Designing a minibinder against a PIN domain protein

The surface this binder covers includes helical segments, loops and strand residues of its target, a PIN domain-containing protein from the Microgenomates group. All structures and binding effects described here are computed, and none has been measured.

Target sequence: MKYLLDTHVFIWWLEADQRLSQNLKRIIDNPNNIKFVSVATFWEIIIKVHTKKLFLKTPVKNILKNFEFETLEINLKHVLGLEKLPDYHKDPFDRMLIAQAKVEDCTLITNDPKIQKYKVKIVG

Starting binder, 74 residues: MTLAEKFVNAIAALLREKDKEELAKVLRELREAKTPELYEEVFEIIFRRQQSGEMKPQLAQKMGRIIRRAAEAQ

In silico complex, binder last:
């Protein structure tokens, strides 16, 4: 199964945060599942750390050094996929993740109720 | 020790030793066995060791990624 992690789920997994449910943790921990983290997630993290909207226990450079999931690049098909998304919310990083999940046929791991309004495979 | 356990132990040890040449050889042997059940057993052992704390999460994910990529090589 191919999974795409949203930004908060990725951070919670990295930091062993109890807000990540045991069910989602087992899905992410399973080495047979393919887990992607988007370049958009890394971009969002860098911005939020710089603007002090996110405080990480682990410095960003150490996250990248020890990163063992798959990186999902952003390509033109993903960008064009944004045109087809309904206008349910405005977060550009979440919208990119939704577009990528649809184009790549990934199940998006998120507990954000706003994202559940989209026609995309979701667990969380 | 099962064959799957032997592969898991060998791959983990070779990653720690950073022996890229022998690691590639072992991964090729696993792929050439062409036994889907063996891959399933390998992944299950890795998962169980991560859940029990016997294997660190970073090592388990690295092994999973490397084994999946080697299985896809043609």
């Amino acid at each position: 199964m191919k999974y795409l992690l949203d930004t908060h789920v990725f951070i919670w997994w990295l930091e062993a945060d109890q807000r990540l449910s045991q069910n989602l943790k087992r899905i992410i921990d399973n080495p047979n599942n393919i887990k992607f983290v988007s370049v958009a997630t890394f971009w969002e993290i860098i911005i939020k750390v710089h603007t002090k909207k996110l405080f990480l226990k682990t410095p960003v450079k150490n996250i990248l050094k020890n990163f063992e999931f798959e990186t999902l690049e952003i390509n033109l098909k993903h960008v064009l996929g944004l045109e087809k998304l309904p206008d349910y919310h405005k977060d550009p990083f979440d919208r990119m993740l939704i577009a990528q999940a649809k184009v790549e046929d990934c199940t998006l791991i998120t507990n954000d109720p706003k994202i559940q309004k989209y026609k995309v495979k979701i667990v969380g | 020790m099962t064959l799957a356990e032997k592969f898991v132990n060998a791959i983990a040890a070779l990653l720690r030793e950073k022996d890229k040449e022998e690691l590639a050889k072992v991964l090729r042997e696993l792929r050439e066995a062409k036994t889907p059940e063996l891959y399933e057993e390998v992944f299950e052992i890795i998962f169980r060791r991560q859940q029990s704390g016997e294997m660190k999460p970073q090592l388990a994910q690295k092994m999973g990624r490397i084994i999946r990529r080697a299985a896809e090589a043609q």

Binder helix 3 lies along target R26 and D29 to N32, while helix 4 reaches target W13, P31, I34, K35 and E68 to E70. Each trial mutates the binder and is compared with the reference, the best design so far.

1. Problem: What follows from F to M at position 43 and Q to F at position 50? Solution: The variant ranks far lower, and no reliable pose emerges. In helix 3, F43 covered target P31 and N32, and Q50 hydrogen-bonded to target D29. Phenylalanine cannot make that bond, but either mutation could be responsible.

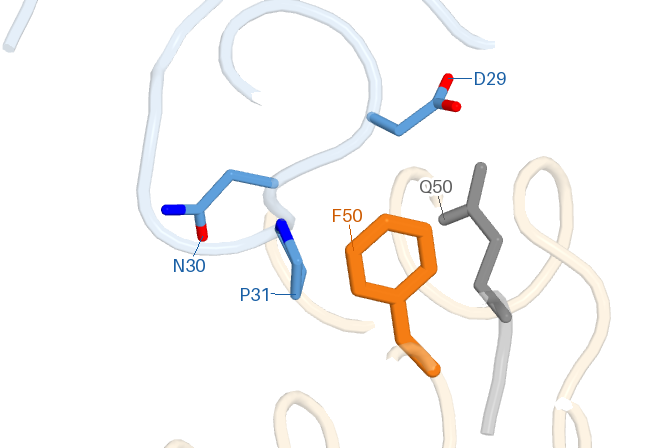
Q to F at position 50 near target D29, N30 and P31, with old side chains gray, new ones orange and target residues blue. Here and below, any dashes link polar atoms that lie close in one sampled model; the text counts only contacts that most of the models share.

2. Problem: How do Q to T at position 50 and R to K at position 69 fare? Solution: They rank worse. The shorter T50 touches target D29 without a hydrogen bond, while K69 keeps the salt bridge to target E70. Binder Q51, Q61 and R65 also lose hydrogen bonds, which new contacts elsewhere apparently fail to offset.

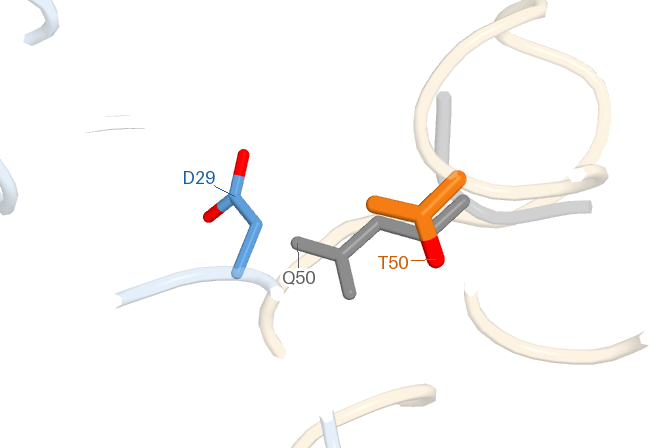
Q to T at position 50 beside target D29.

3. Problem: What about F to Y at position 43 with R to M at position 65? Solution: The pair is predicted to destabilize the complex greatly, leaving the binder's placement uncertain. Tyrosine adds a hydroxyl to the ring facing target P31. Methionine cannot reproduce R65's salt bridge and backbone hydrogen bond with target E68.

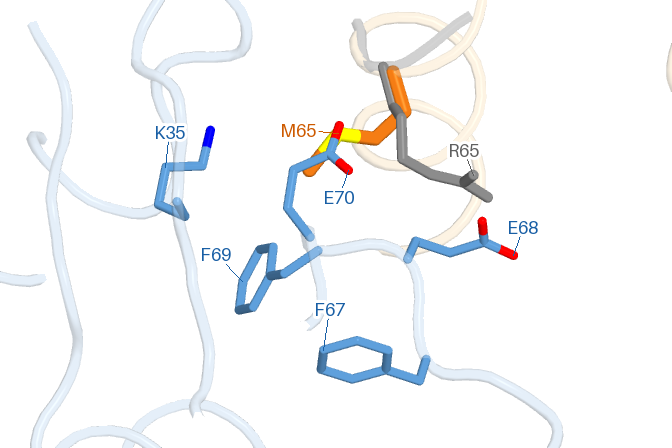
R to M at position 65, overlaid on the reference pose, with target K35 and F67 to E70.

4. Problem: What do R to N at position 28 and A to R at position 71 do? Solution: This design ranks higher and becomes the reference. Position 28, in helix 2, stays off the target. In helix 4, the long R71 hydrogen-bonds to target N32, beyond alanine's reach. Binder R68 gains a bond to target N33's backbone, while Q61 loses one to target D29's. The added hold on the loop plausibly helps.

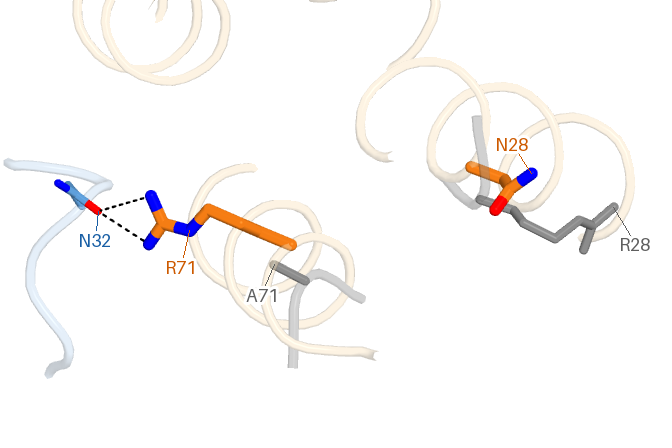
A to R at position 71 and R to N at position 28, with target N32.

5. Problem: Where do A to R at position 13 and Q to M at position 58 lead? Solution: They are expected to enhance affinity, and both carry forward. Position 13 makes no lasting contact. Q58 only grazed target N66 and E68, whereas M58 nestles against target W13, E68 and F69. A flexible nonpolar chain suits those aromatic rings, making it the likelier contributor.

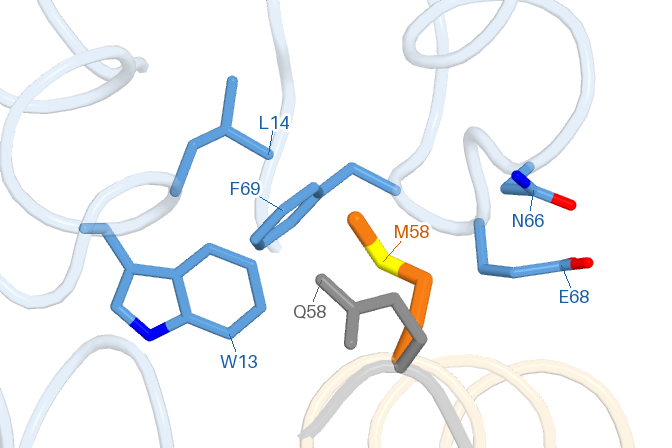
Q to M at position 58 among target W13, L14, N66, E68 and F69.

6. Problem: What happens with Q to V at position 50 and R to K at position 69? Solution: The ranking is essentially unchanged, so the reference stays. V50 touches target D29 without hydrogen bonding, and K69 loses hold of target E70. Neither polar contact seems essential here, so the missing bond at position 50 is an incomplete explanation for trial 2.

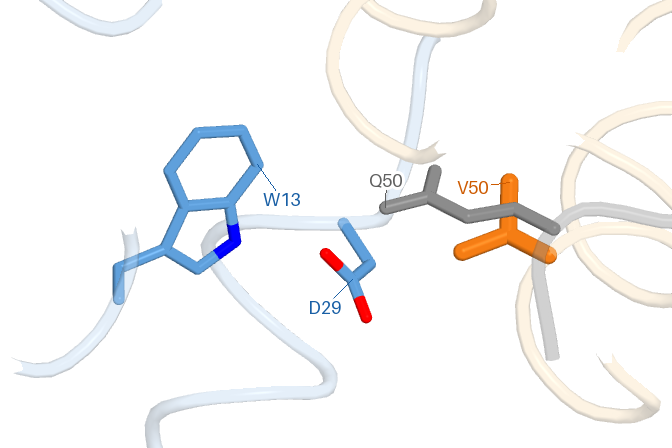
Q to V at position 50 with target W13 and D29.

7. Problem: What comes of F to A at position 47, Q to N at position 51, G to A at position 64 and R to A at position 69? Solution: The set ranks much worse, with no dependable pose. F47 spanned target R26 and D29 to P31, a surface alanine cannot cover. The other mutations alter contacts with target D29, P31 and E70, so the ring is only a suspect.

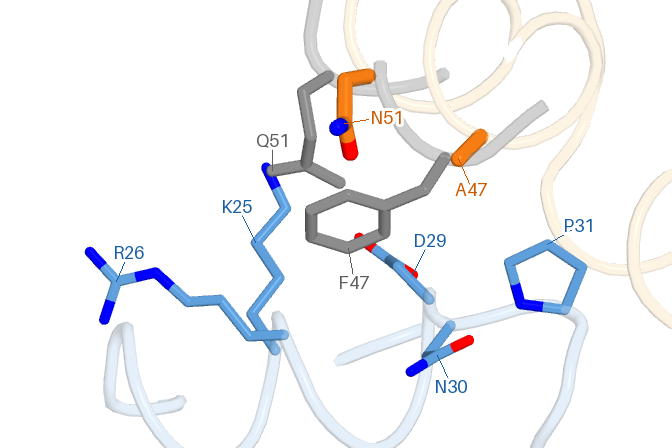
F to A at position 47 and Q to N at position 51, with target K25, R26 and D29 to P31.

8. Problem: How about L to A at position 15, K to E at position 20, Q to E at position 51 and M to I at position 55? Solution: The design ranks better and takes over as reference. Of these, only position 51 meets the target, trading a hydrogen bond to D29 for a glancing contact with R26. Binder Q50 switches its bond to target D29's backbone. An acid may suit the nearby basic residues, though the contacts leave the gain unclear.

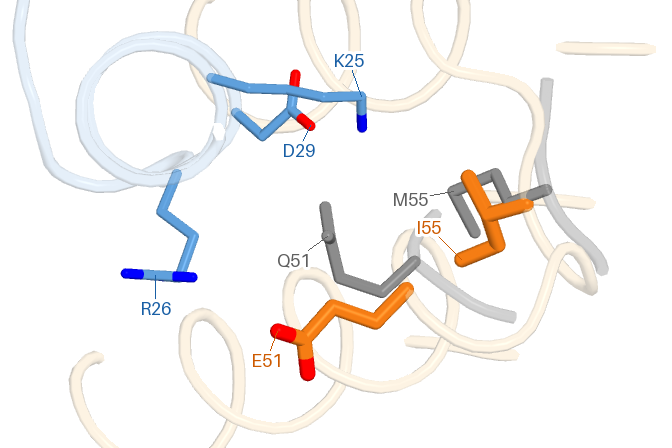
Q to E at position 51 and M to I at position 55, with target K25, R26 and D29.

9. Problem: What results from F to Q at position 43, A to L at position 60 and Q to F at position 61? Solution: Affinity is expected to fall sharply, and the pose is unresolved. Q61 hydrogen-bonded to target K35 and the I28 backbone, which phenylalanine cannot do. Position 43 also loses its ring, and L60 adds bulk near target P31.

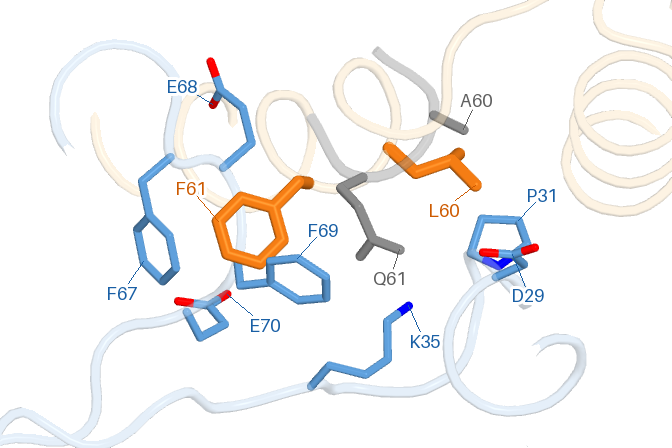
Q to F at position 61 and A to L at position 60, overlaid on the reference pose, with target D29, P31, K35 and F67 to E70.

10. Problem: What is the effect of L to A at position 14, R to A at position 31 and R to D at position 48? Solution: The variant ranks higher and is the new reference. These positions, in helices 1 to 3, have no persistent target contact before or after, so contacts do not explain the gain.

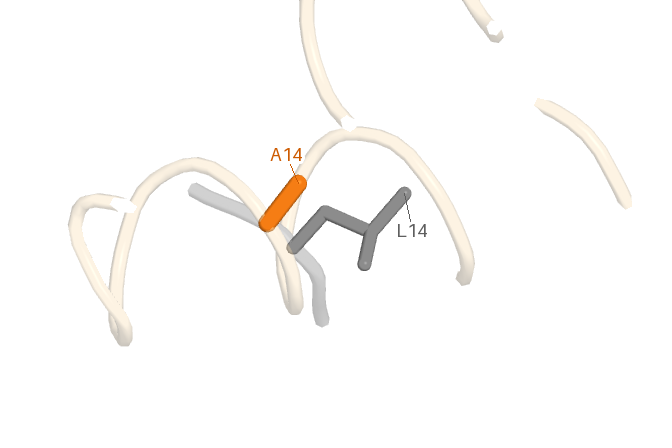
L to A at position 14, with no target residue close enough to draw.

11. Problem: How does the binder take F to K at position 47, D to E at position 48 and Q to V at position 50? Solution: It ranks far lower. K47 merely brushes target N30 and P31, losing the ring's broad coverage. E48 stays off the target, and V50, though it drops a backbone bond to target D29, was tolerated in trial 6. Suspicion therefore falls on position 47.

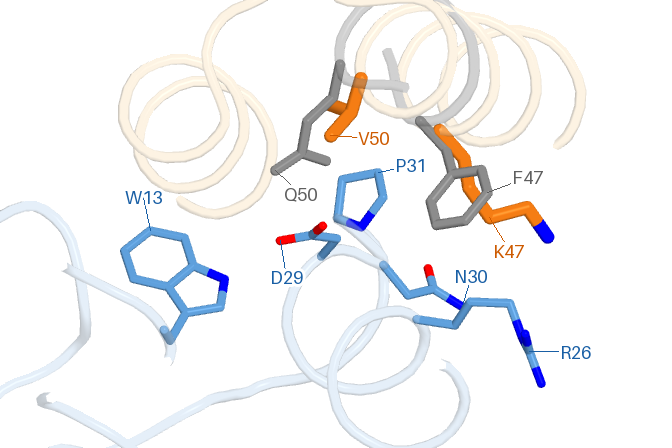
F to K at position 47 and Q to V at position 50, with target W13, R26 and D29 to P31.

12. Problem: What about Q to V at position 50, K to P at position 56, M to Q at position 58 and R to K at position 69? Solution: Together they are predicted to destabilize the complex. Q58 keeps target W13 but gives up F67 to F69. V50 and K69 were neutral together earlier, pointing to this lost packing or to the loop proline, which makes no contact.

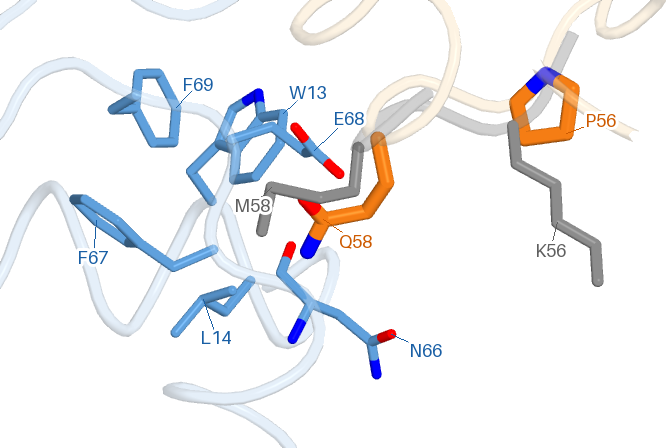
M to Q at position 58 and K to P at position 56, with target W13, L14 and N66 to F69.

13. Problem: What follows Q to L at position 50, M to K at position 58, K to L at position 62 and R to D at position 69? Solution: The design ranks much lower and finds no convincing pose. K58 brings charge to the aromatic patch, and binder D69 may repel target E70. The leucines replace polar side chains that touched target D29 and E68.

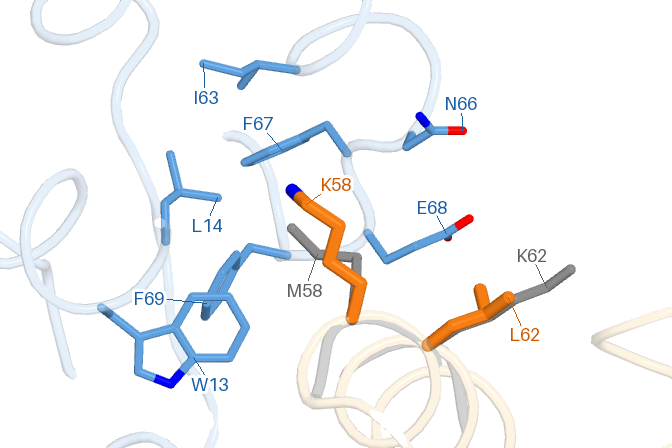
M to K at position 58 and K to L at position 62, overlaid on the reference pose, with target W13, L14, I63 and N66 to F69.

14. Problem: How do E to K at position 51, K to R at position 62, G to Y at position 64 and R to F at position 69 compare? Solution: They rank far worse, with no trustworthy placement. In this reference E51 forms a salt bridge with target K25, which lysine might repel. Y64 may crowd target P31, and binder F69 cannot pair with target E70. R62 keeps its charge.

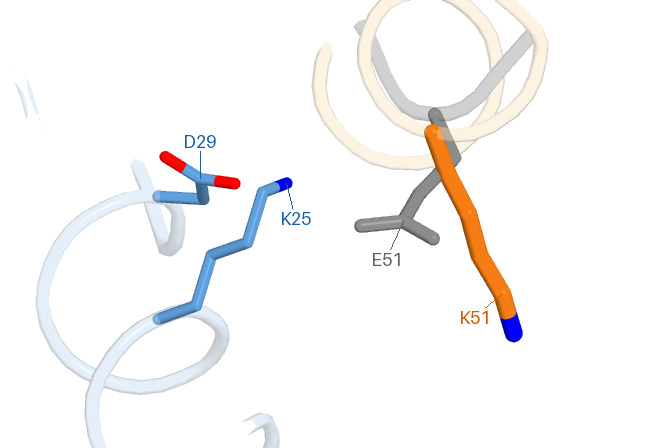
E to K at position 51, overlaid on the reference pose, with target K25 and D29.

15. Problem: What do I to M at position 46, K to R at position 62 and R to S at position 68 bring? Solution: A large loss of affinity is predicted, and the pose is uncertain. R68 hydrogen-bonded to the backbone of target P31 and N33 and paired with E70, a span serine cannot match. Replacing I46 against target P31 may also matter.

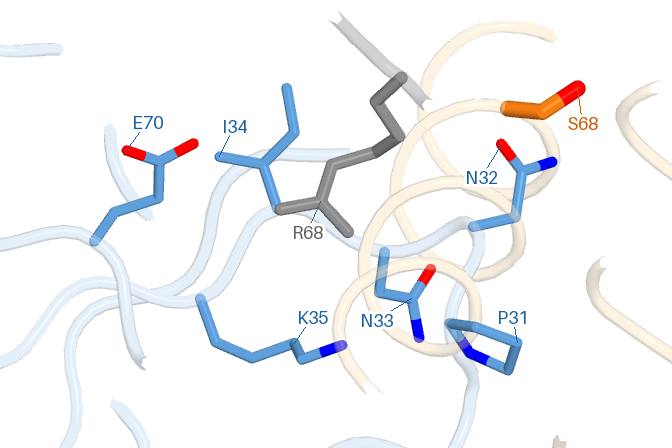
R to S at position 68, overlaid on the reference pose, with target P31 to K35 and E70.

16. Problem: What happens with I to L at position 46, R to E at position 65 and R to M at position 71? Solution: The variant ranks much worse, without a settled pose. E65 turns an attraction to target E68 into likely repulsion, M71 lacks arginine's donors for target N32, and L46 reshapes the contact with target P31.

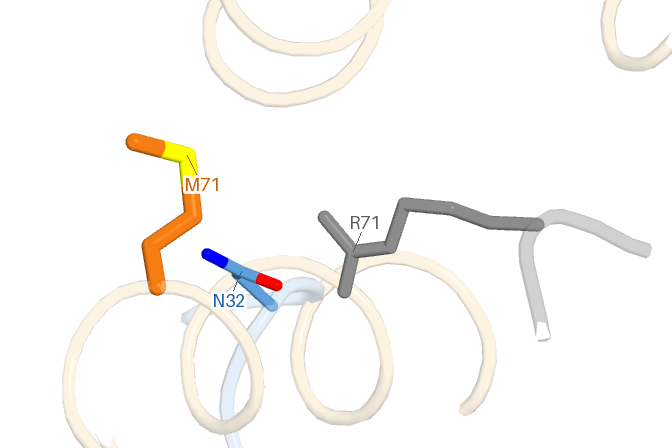
R to M at position 71, overlaid on the reference pose, with target N32.

17. Problem: Where do G to F at position 64 and R to A at position 68 leave the design? Solution: It ranks far lower, and the binder shifts. F64 presses against target D29 and P31, while A68 loses the arginine's polar network. Binder Y39 and E40 gain hydrogen bonds to the target loop, but F43, I46 and F47 lose packing. The new ring may displace helix 3.

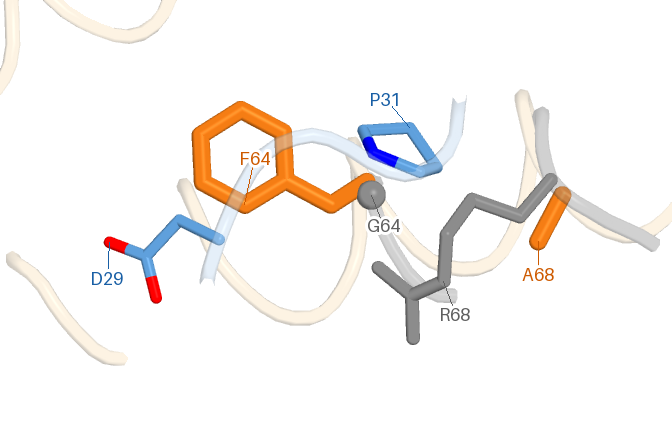
R to A at position 68 and G to F at position 64, with the old binder overlaid on the new pose, near target D29 and P31.

18. Problem: What comes of F to Y at position 43, F to Y at position 47 and K to T at position 62? Solution: These are predicted to destabilize the complex severely, and no clear pose remains. Hydroxyls may fit poorly where the rings meet the target's P31 loop, and threonine may fall short of target E68.

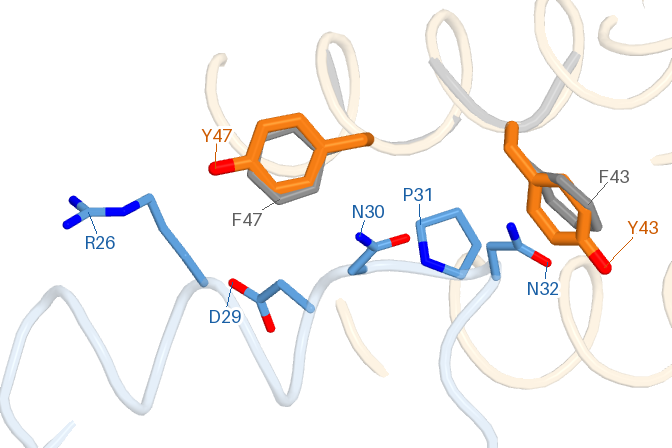
F to Y at positions 47 and 43, overlaid on the reference pose, with target R26 and D29 to N32.

The best design is that of trial 10, which also carries the mutations of trials 4, 5 and 8. It ranks far higher than the start, with a confidently predicted interface.

Final sequence: MTLAEKFVNAIARAAREKDEEELAKVLNELAEAKTPELYEEVFEIIFDRQESGEIKPMLAQKMGRIIRRAREAQ

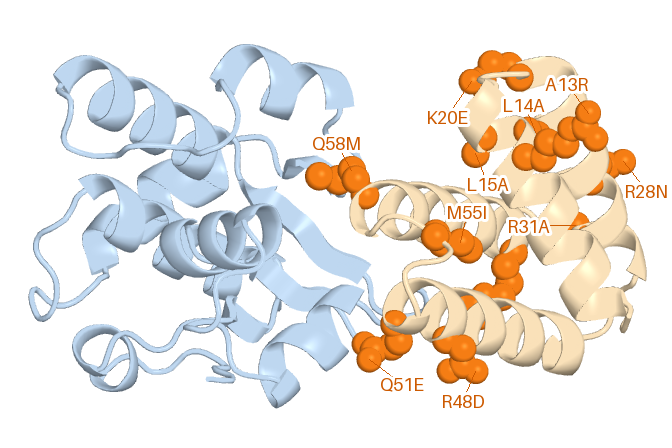
The final complex, target pale blue and binder pale orange, with side chains that differ from the start as orange spheres.

Because mutations came in groups, each position's role is an inference. The predictions favor nonpolar F43, I46 and F47 around target P31, with tiny G64 beside them. They favor methionine at binder position 58 against target W13 and F69, and Q61 bonding to target I28 and K35. Long, positive R65 and R68 suit target E68, E70 and nearby backbone, with K62 alongside. Binder R71 reaches target N32, and acidic E51 pairs with target K25. Positions 50 and 69 appear more forgiving, accepting valine and lysine together.

The predictions argue against replacing either phenylalanine, adding bulk at position 64, shortening R68, making position 58 polar, or placing acids opposite target E68 and E70.